A minibinder against the UPF0102 protein DD236_09840

The starting design is a 72-residue minibinder that lies along a β-strand of its target, the UPF0102 protein DD236_09840 from Ancrocorticia populi. All structures and effects on binding described here are computed predictions, not measurements.

Target sequence: MSTASSAVETPHILRPPYRDEQIDLGKEWDPPELRCGSTTQELGVWGEEVAYRHLRARSIQILERNWRCRRGEIDLICYDPARGSIFACEVKTRRDHGRVPAIESISRAKLARLRQLLAFWISTHNMHAELLEIDVIAITVSADHSWNLCHIEGVL

Starting binder sequence: MPDRRVRVHIPVFDPSGEKLVDLEFDFDFDEVSAAEIFARIEDRLDELKRRGPIRYPISMVMSGDAYAAFLR

Predicted complex (target, then binder):
Amino acid sequence: MSTASSAVETPHILRPPYRDEQIDLGKEWDPPELRCGSTTQELGVWGEEVAYRHLRARSIQILERNWRCRRGEIDLICYDPARGSIFACEVKTRRDHGRVPAIESISRAKLARLRQLLAFWISTHNMHAELLEIDVIAITVSADHSWNLCHIEGVL
Amino acid sequence: MPDRRVRVHIPVFDPSGEKLVDLEFDFDFDEVSAAEIFARIEDRLDELKRRGPIRYPISMVMSGDAYAAFLR
């Protein structure tokens, strides 16, 4: 696990630290199995792992997993070099009991809190990026244990 | 300025867990509707289903602006 980069004087180039293992990009991600009868908590843990592997398969660096402070928590903090952004990622996993829209379950208050938490993380880790964003990954699991993933980049 | 593109990735597996193919689609909601996107995805999956049962998680990546258009 890479340590956070420290602030230094000029000619310092601010970069996010590497905190994640390299995944072989020549292989597809292999999501963990979801057991029959899994609890809501187990489903959430599974969904966060699915999201993590989805992000890694897209060459996104994972800076934090399940980061917590006294004001709240962020499921994933990531750096996407293609977007030039550091983003907080909220992962939502639900069983398909009917139509459940992925993005409609995240409130404006939750988004504002995530932005505040990300800003706090940035300041305490001396990080900088061209963009700071909030992403949502929504995972829906069907009764036959098939699943779909929707990744919303830069929620407004 | 708003990005209305949707990137879709579908790894397709047989029932034993062996990967058969990776399907990839890149759509622009300014050019196609959600119904057209799903129809094209279904066409490709139907071709594969003719060979036997398959499992296929669907991953979609889009911006918030594209998602708002998708919901309409």
């Amino acid at each position: 696990m890479s340590t956070a980069s420290s602030a230094v004087e000029t000619p310092h180039i601010l970069r996010p630290p590497y905190r994640d293992e390299q995944i072989d990009l020549g292989k597809e991600w292999d999501p963990p199995e979801l057991r029959c009868g899994s609890t809501t908590q187990e489903l959430g843990v599974w969904g966060e792992e699915v999201a993590y592997r989805h992000l890694r398969a897209r060459s996104i660096q994972i800076l934090e997993r399940n980061w917590r402070c006294r004001r709240g928590e962020i499921d994933l903090i990531c750096y996407d070099p293609a977007r030039g952004s550091i983003f907080a990622c909220e992962v939502k996993t639900r069983r398909d009991h009917g139509r459940v829209p992925a993005i409609e379950s995240i409130s404006r208050a939750k988004l504002a809190r995530l932005r505040q938490l990300l800003a706090f993380w940035i300041s305490t880790h001396n990080m900088h990026a061209e963009l700071l964003e909030i992403d949502v990954i929504a995972i829906t699991v069907s009764a036959d244990h098939s699943w779909n993933l929707c990744h919303i980049e830069g929620v407004l | 300025m708003p990005d209305r593109r949707v990137r879709v990735h579908i790894p397709v597996f047989d029932p034993s867990g062996e990967k058969l193919v990776d399907l990839e689609f890149d759509f622009d909601f300014d050019e196609v509707s959600a119904a057209e996107i799903f129809a094209r995805i279904e066409d490709r999956l139907d071709e594969l289903k003719r060979r036997g049962p398959i499992r296929y998680p669907i991953s979609m990546v889009m911006s918030g602006d594209a998602y708002a258009a998708f919901l309409r």

The binder's third strand pairs with the target strand, its Ile58, Met60 and Met62 forming backbone hydrogen bonds to target Leu149, His151 and Glu153. In the binder's second helix, Gly64 also bonds to Glu153, and Tyr67 rests on target Ile103 and Ile152. Each mutant is made from the best design so far, the incumbent, and compared with it.

The first mutant is Met62Gln/Asp65Asn. Besides pairing with the target strand, Met62 packs against its Ile152, while Asp65 only grazes target Leu156. Introducing these substitutions sharply decreases predicted affinity, and no reliable complex emerges. A polar amide is probably a poor replacement for methionine beside isoleucine, although the two changes cannot be separated.

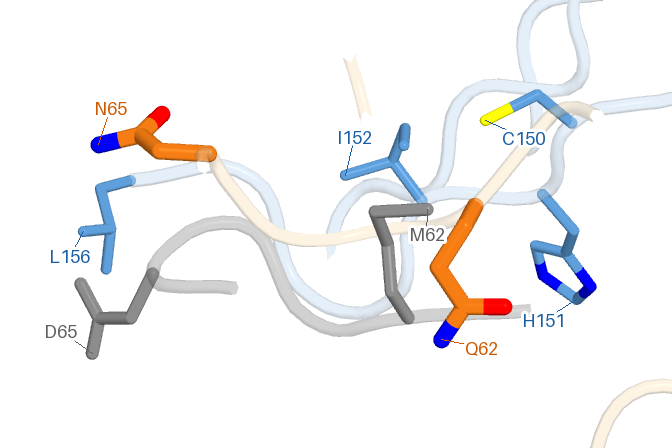
Met62Gln/Asp65Asn overlaid on the incumbent's pose near target His151, Ile152 and Leu156, with old side chains gray, new ones orange and target residues blue. Here and below, any dashes link polar atoms that lie close in one sampled model; only those that persist from model to model count as bonds in the text.

In Val61Gly/Met62Lys, Met62 changes together with the valine that lies against target Arg58, His151 and Glu153. It seems from the prediction that this variant binds far less strongly than the incumbent. Its placement is uncertain. Glycine removes packing and tends to loosen a strand, and lysine puts a charge at a hydrophobic contact, so either could be responsible.

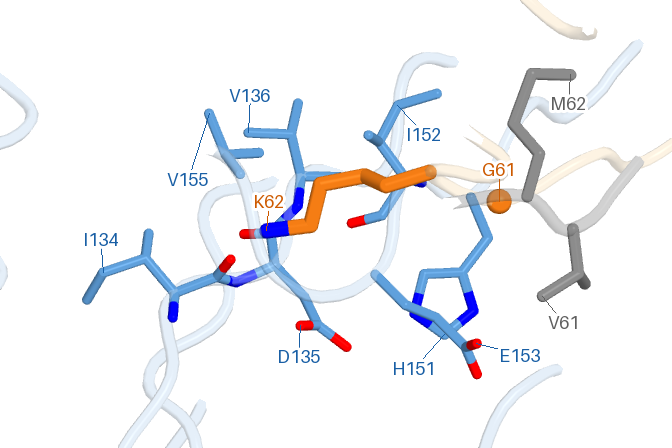
Val61Gly/Met62Lys overlaid on the incumbent's pose near target His151, Ile152 and Glu153.

His9Arg/Asp22Val/Val61Ala/Asp65Glu alters the same valine and three peripheral residues: His9 brushes target Trp29, Asp65 brushes target Leu156, and Asp22 has no lasting contact. With these changes, the binder is expected to bind less strongly. It shifts, bringing its Phe70 onto target Val100, and Ala61 reaches only target His151. Lost packing at position 61 is a plausible cause.

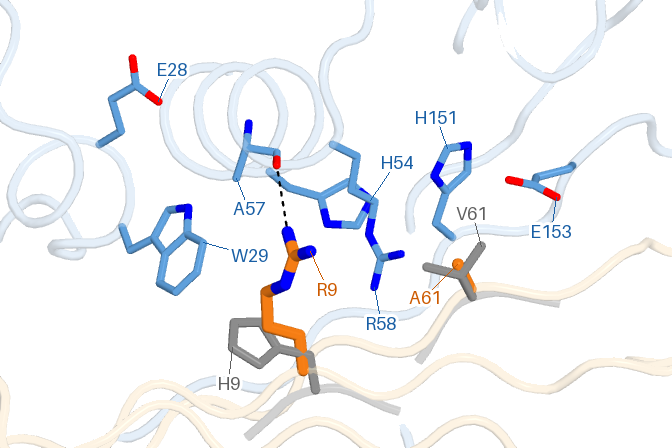
Val61Ala and His9Arg near target Trp29, Arg58, His151 and Glu153.

Met60Leu/Met62Asp/Gly64Tyr/Asp65Met replaces Asp65 and three residues whose backbones bond to the target between Leu149 and Glu153. Introducing the set greatly lowers predicted affinity and leaves no dependable pose. Aspartate is both charged and a poor strand former, and tyrosine may crowd the close approach that glycine allows.

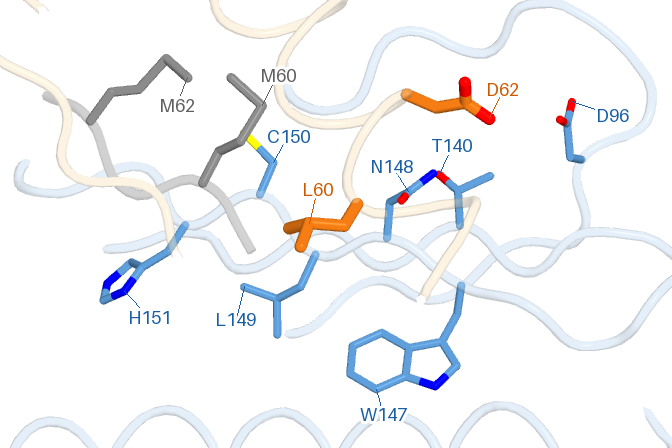
Met62Asp and Met60Leu overlaid on the incumbent's pose near target Leu149, Cys150 and His151.

Arg7Lys/Tyr67Phe changes the tyrosine on target Ile103 and Ile152, and an arginine that forms a salt bridge with target Glu153 but sits near the like charge of target Arg58. The modelled variant seems to bind about as strongly as the incumbent, which is retained. Phe67 keeps both isoleucine contacts, suggesting that the hydroxyl is dispensable. Lys7 makes no stable contact, so losing the salt bridge may be offset by relief from repulsion.

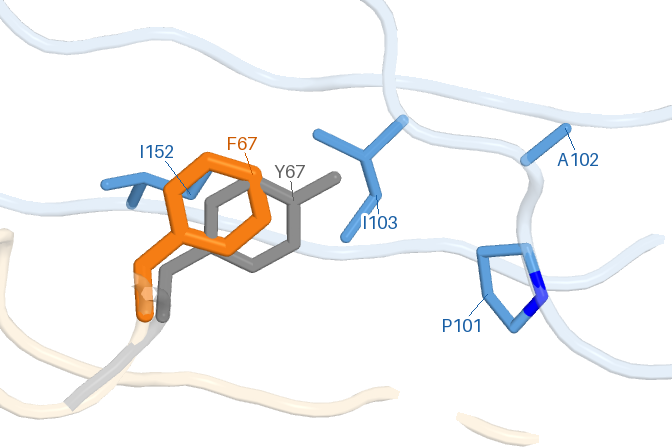
Tyr67Phe near target Ile103 and Ile152.

Asp22His/Ile58Pro combines a position without steady contact and one whose backbone bonds to target Leu149. Edited this way, the binder is predicted to bind much less strongly, and it cannot be placed with confidence. Proline has no amide hydrogen to donate and distorts strands, making it the likelier cause.

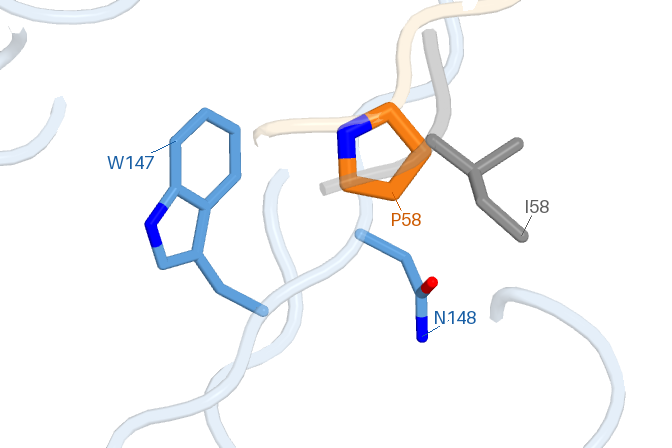
Ile58Pro near target Trp147 and Asn148.

Asp22Gln/Ile58Gly revisits those two positions. Introducing this pair decreases computed affinity, though less severely. Gly58 preserves the backbone bond to target Leu149, and Gln22 makes no steady contact. The contacts do not explain the loss, but a flexible glycine may hold the strand less well than β-branched isoleucine.

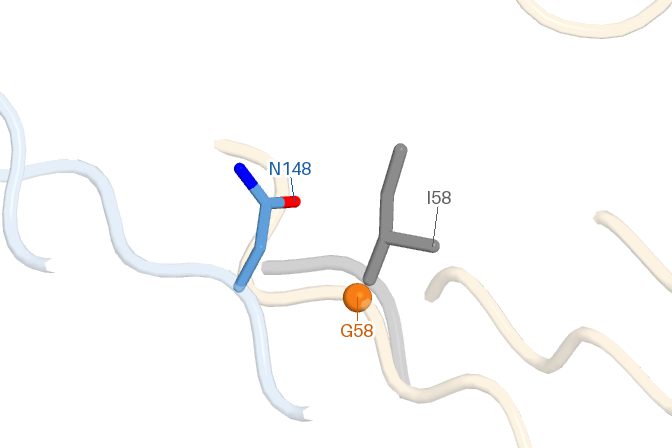
Ile58Gly beside target Asn148.

Pro11Val/Pro57Ala removes two prolines: Pro11, in the first strand, has no steady target contact, and Pro57 lies on target Trp147. It seems in the model that this variant binds more strongly, and it becomes the incumbent. Both new residues pack against target Trp29, and Ala57 retains Trp147. Binder Arg55 gains contacts with target Asp30 and His145, and binder Tyr56 a hydrogen bond to target Ser146, although binder Arg7 loses its salt bridge. Removing the prolines probably lets the strands settle against the target.

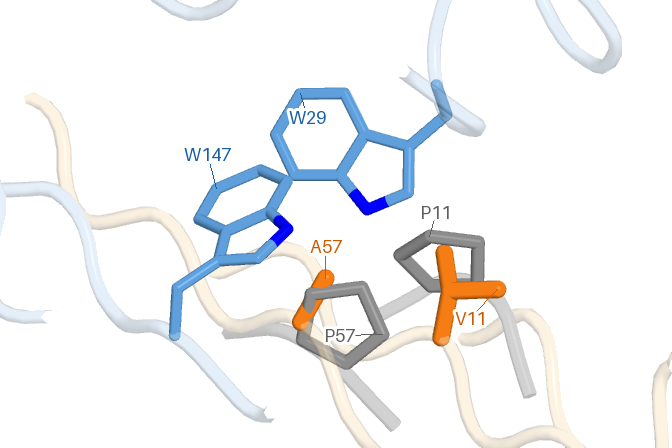
Pro57Ala and Pro11Val near target Trp29 and Trp147.

In Phe13Asn/Met62Tyr, the phenylalanine barely reaches target Asp30, while the methionine now packs on target Cys150 and still pairs with His151 and Glu153. So altered, the binder is expected to bind less strongly. It docks differently, with Tyr62 at target Trp147 and Asn13 out of contact. The ring may not fit the methionine's site.

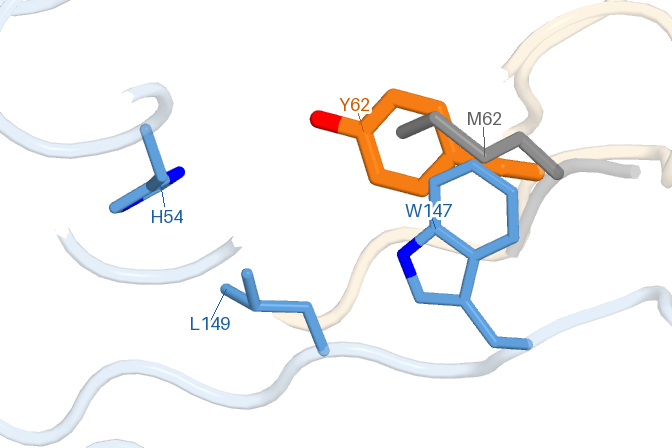
Met62Tyr near target His54, Trp147 and Leu149, with the incumbent overlaid on the mutant's pose.

Ala57Pro/Met62Tyr pairs the same Met62 substitution with a return to proline where alanine touches target Trp29 and Trp147. Introducing both causes a large drop in predicted affinity. The pose again changes: Tyr62 touches target Ile152 without the backbone pairing, and Pro57 merely skims target Ser142. Tyrosine has now twice accompanied displacement, and proline may compound the problem.

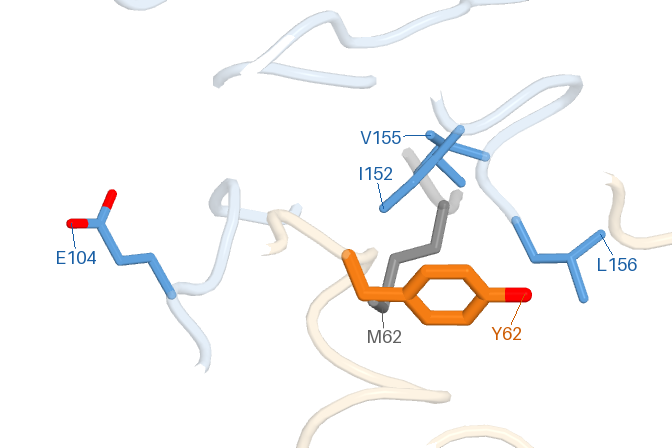
Met62Tyr near target Glu104, Ile152 and Leu156, with the incumbent overlaid on the mutant's pose.

Ser59Met/Phe70Leu changes a serine against target Trp29 and Leu149 and a phenylalanine on target Ile103. This variant seems, by computation, to bind more strongly, and it replaces the incumbent. Met59 keeps the serine's partners and adds target Trp147, Leu70 stays on Ile103, and binder Glu42 meets target Arg99. A long nonpolar side chain plausibly fills the space by the tryptophans better than serine, though its effect is not isolated.

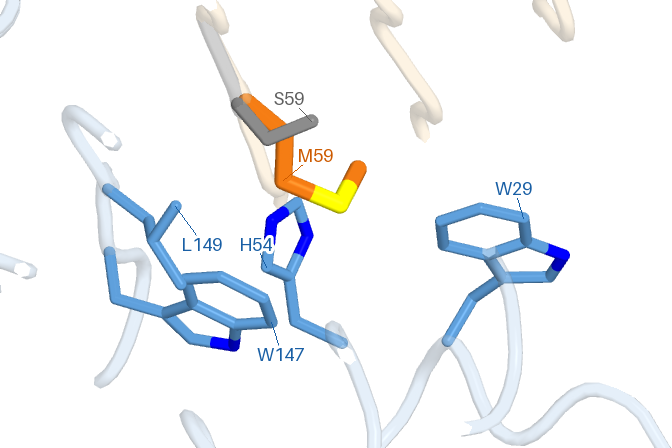
Ser59Met among target Trp29, His54, Trp147 and Leu149.

Tyr56Asn/Ile58Thr alters two residues that by now both bond to the backbone of target Trp147. Tyr56 also packs on target Arg99 and Ser146 and hydrogen-bonds to the latter, while Ile58 still pairs with target Leu149. With these substitutions, the binder is predicted to bind less strongly. Asn56 only packs on Trp147 and Thr58 on Leu149, and binder Glu42 leaves Arg99. The smaller polar residues apparently fail to hold this end of the pairing.

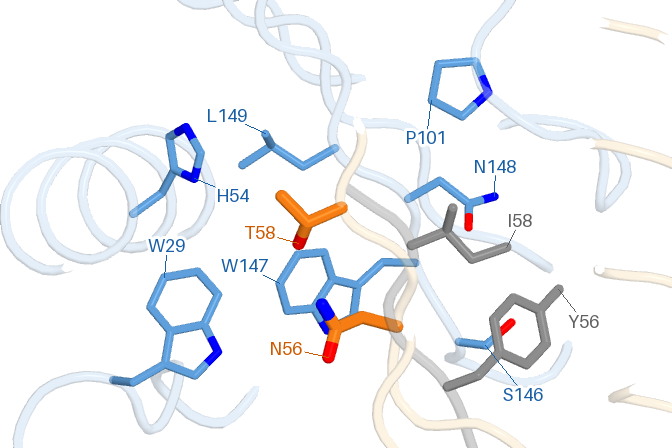
Tyr56Asn/Ile58Thr near target Ser146, Trp147, Asn148 and Leu149.

Tyr56Phe/Met62Phe changes that tyrosine along with the methionine, which here contacts target Cys150 and Ile152. Introducing the two phenylalanines strongly reduces predicted affinity, and no trustworthy pose results. A ring at 62 is again suspect, but the missing hydroxyl at 56 could also contribute.

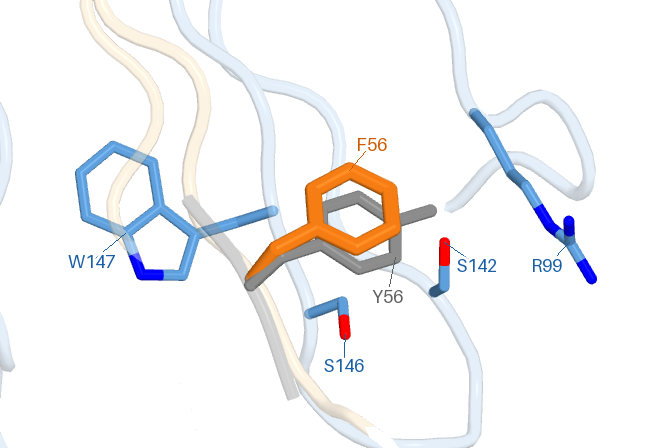
Tyr56Phe overlaid on the incumbent's pose near target Arg99, Ser146 and Trp147.

Glu42Trp/Tyr56His/Met60Gly/Gly64Leu replaces a glutamate salt-bridged to target Arg99 and three residues bonded to the target strand, of which Met60 also touches target Pro101. It seems from the model that this variant binds far less strongly. The binder sits differently, and none of the new residues holds a contact. Several anchors are disturbed at once, so no single cause can be assigned.

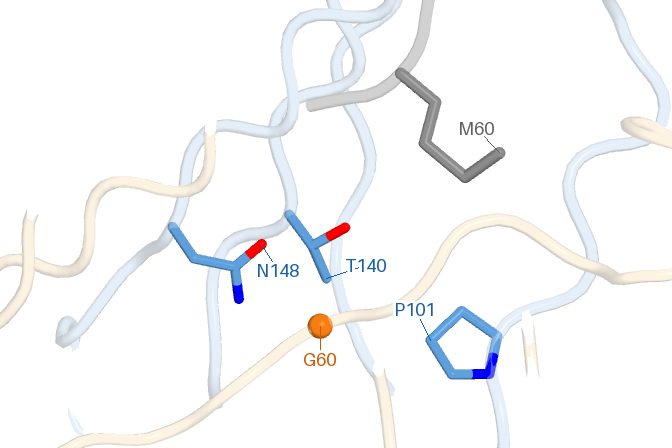
Met60Gly near target Pro101, Thr140 and Asn148, with the incumbent overlaid on the mutant's pose.

Arg7Glu/Ser16Ala/Phe29Ala/Glu42Asp changes the arginine near target Arg58, two loop residues without steady contacts, and the glutamate on target Arg99. Carrying these substitutions, the binder is expected to bind more strongly, and it becomes the incumbent. Glu7 forms a salt bridge with Arg58, Asp42 keeps the one with Arg99, and neither alanine engages the target. Binder Arg55 and Ile58 gain packing on the target strand, while binder Phe38, Met60 and Leu70 lose some on the neighboring loop. Turning repulsion into attraction at position 7 is the likeliest benefit, though it is not tested alone.

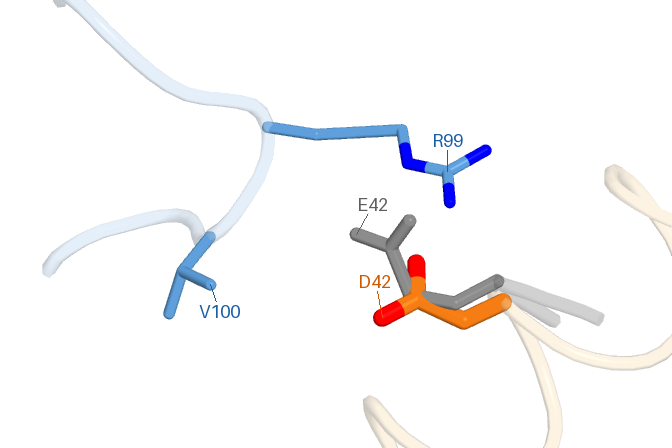
Glu42Asp near target Arg99 and Val100.

Glu7Gln/Arg55Lys/Val61Gly/Asp65Met alters that new salt bridge, an arginine on target His145 and Ser146, the valine on target Arg58, His151 and Glu153, and the aspartate grazing target Leu156. Introducing these changes greatly decreases predicted affinity and leaves the pose unresolved. Glycine at 61 and the lost charge at 7 are both plausible causes.

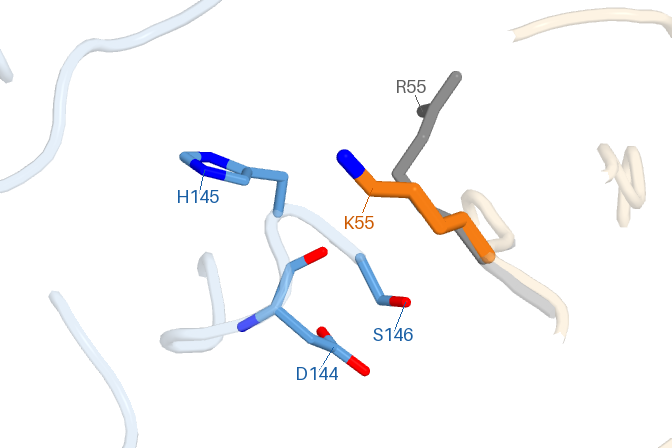
Arg55Lys overlaid on the incumbent's pose near target Asp144, His145 and Ser146.

The best design overall therefore carries Arg7Glu/Pro11Val/Ser16Ala/Phe29Ala/Glu42Asp/Pro57Ala/Ser59Met/Phe70Leu. It is predicted to bind far better than the starting design, through a confidently modelled interface.

Final binder sequence: MPDRRVEVHIVVFDPAGEKLVDLEFDFDADEVSAAEIFARIDDRLDELKRRGPIRYAIMMVMSGDAYAALLR

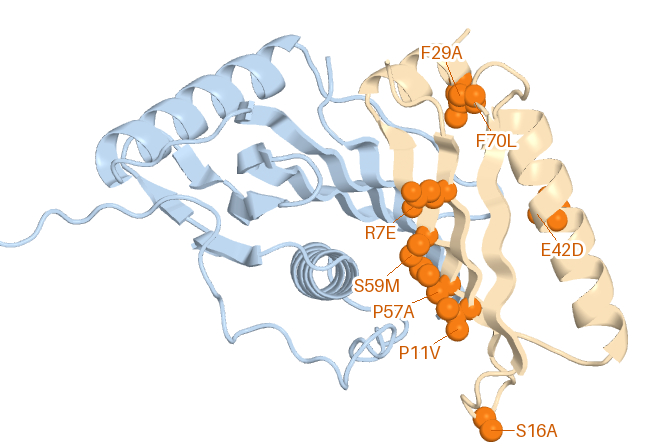
The whole final complex, with the target pale blue, the binder pale orange and side chains that differ from the start as orange spheres.

Against this target, the predictions favor a binder that pairs its backbone with the strand from Trp147 to Glu153. Binder Tyr56, Ile58, Met60, Met62 and Gly64 carry that pairing, with Val61 packing across it. Every mutant altering one of these fares worse, although always with other substitutions present. The models thus favor keeping tyrosine at 56, β-branched hydrophobic residues at 58 and 61, methionine at 60 and 62, and glycine at 64.

Around the strand, they favor nonpolar binder side chains against target Trp29 and Trp147 (Val11, Ala57 and Met59) and an aromatic ring at 67 against target Ile103 and Ile152. Acidic residues suit the target's arginines, with binder Glu7 facing Arg58 and binder Asp42 and Asp46 facing Arg99. The predictions argue against proline or glycine within the pairing strand, polar or aromatic replacements at 62, bulk at 64, and a positive charge beside target Arg58.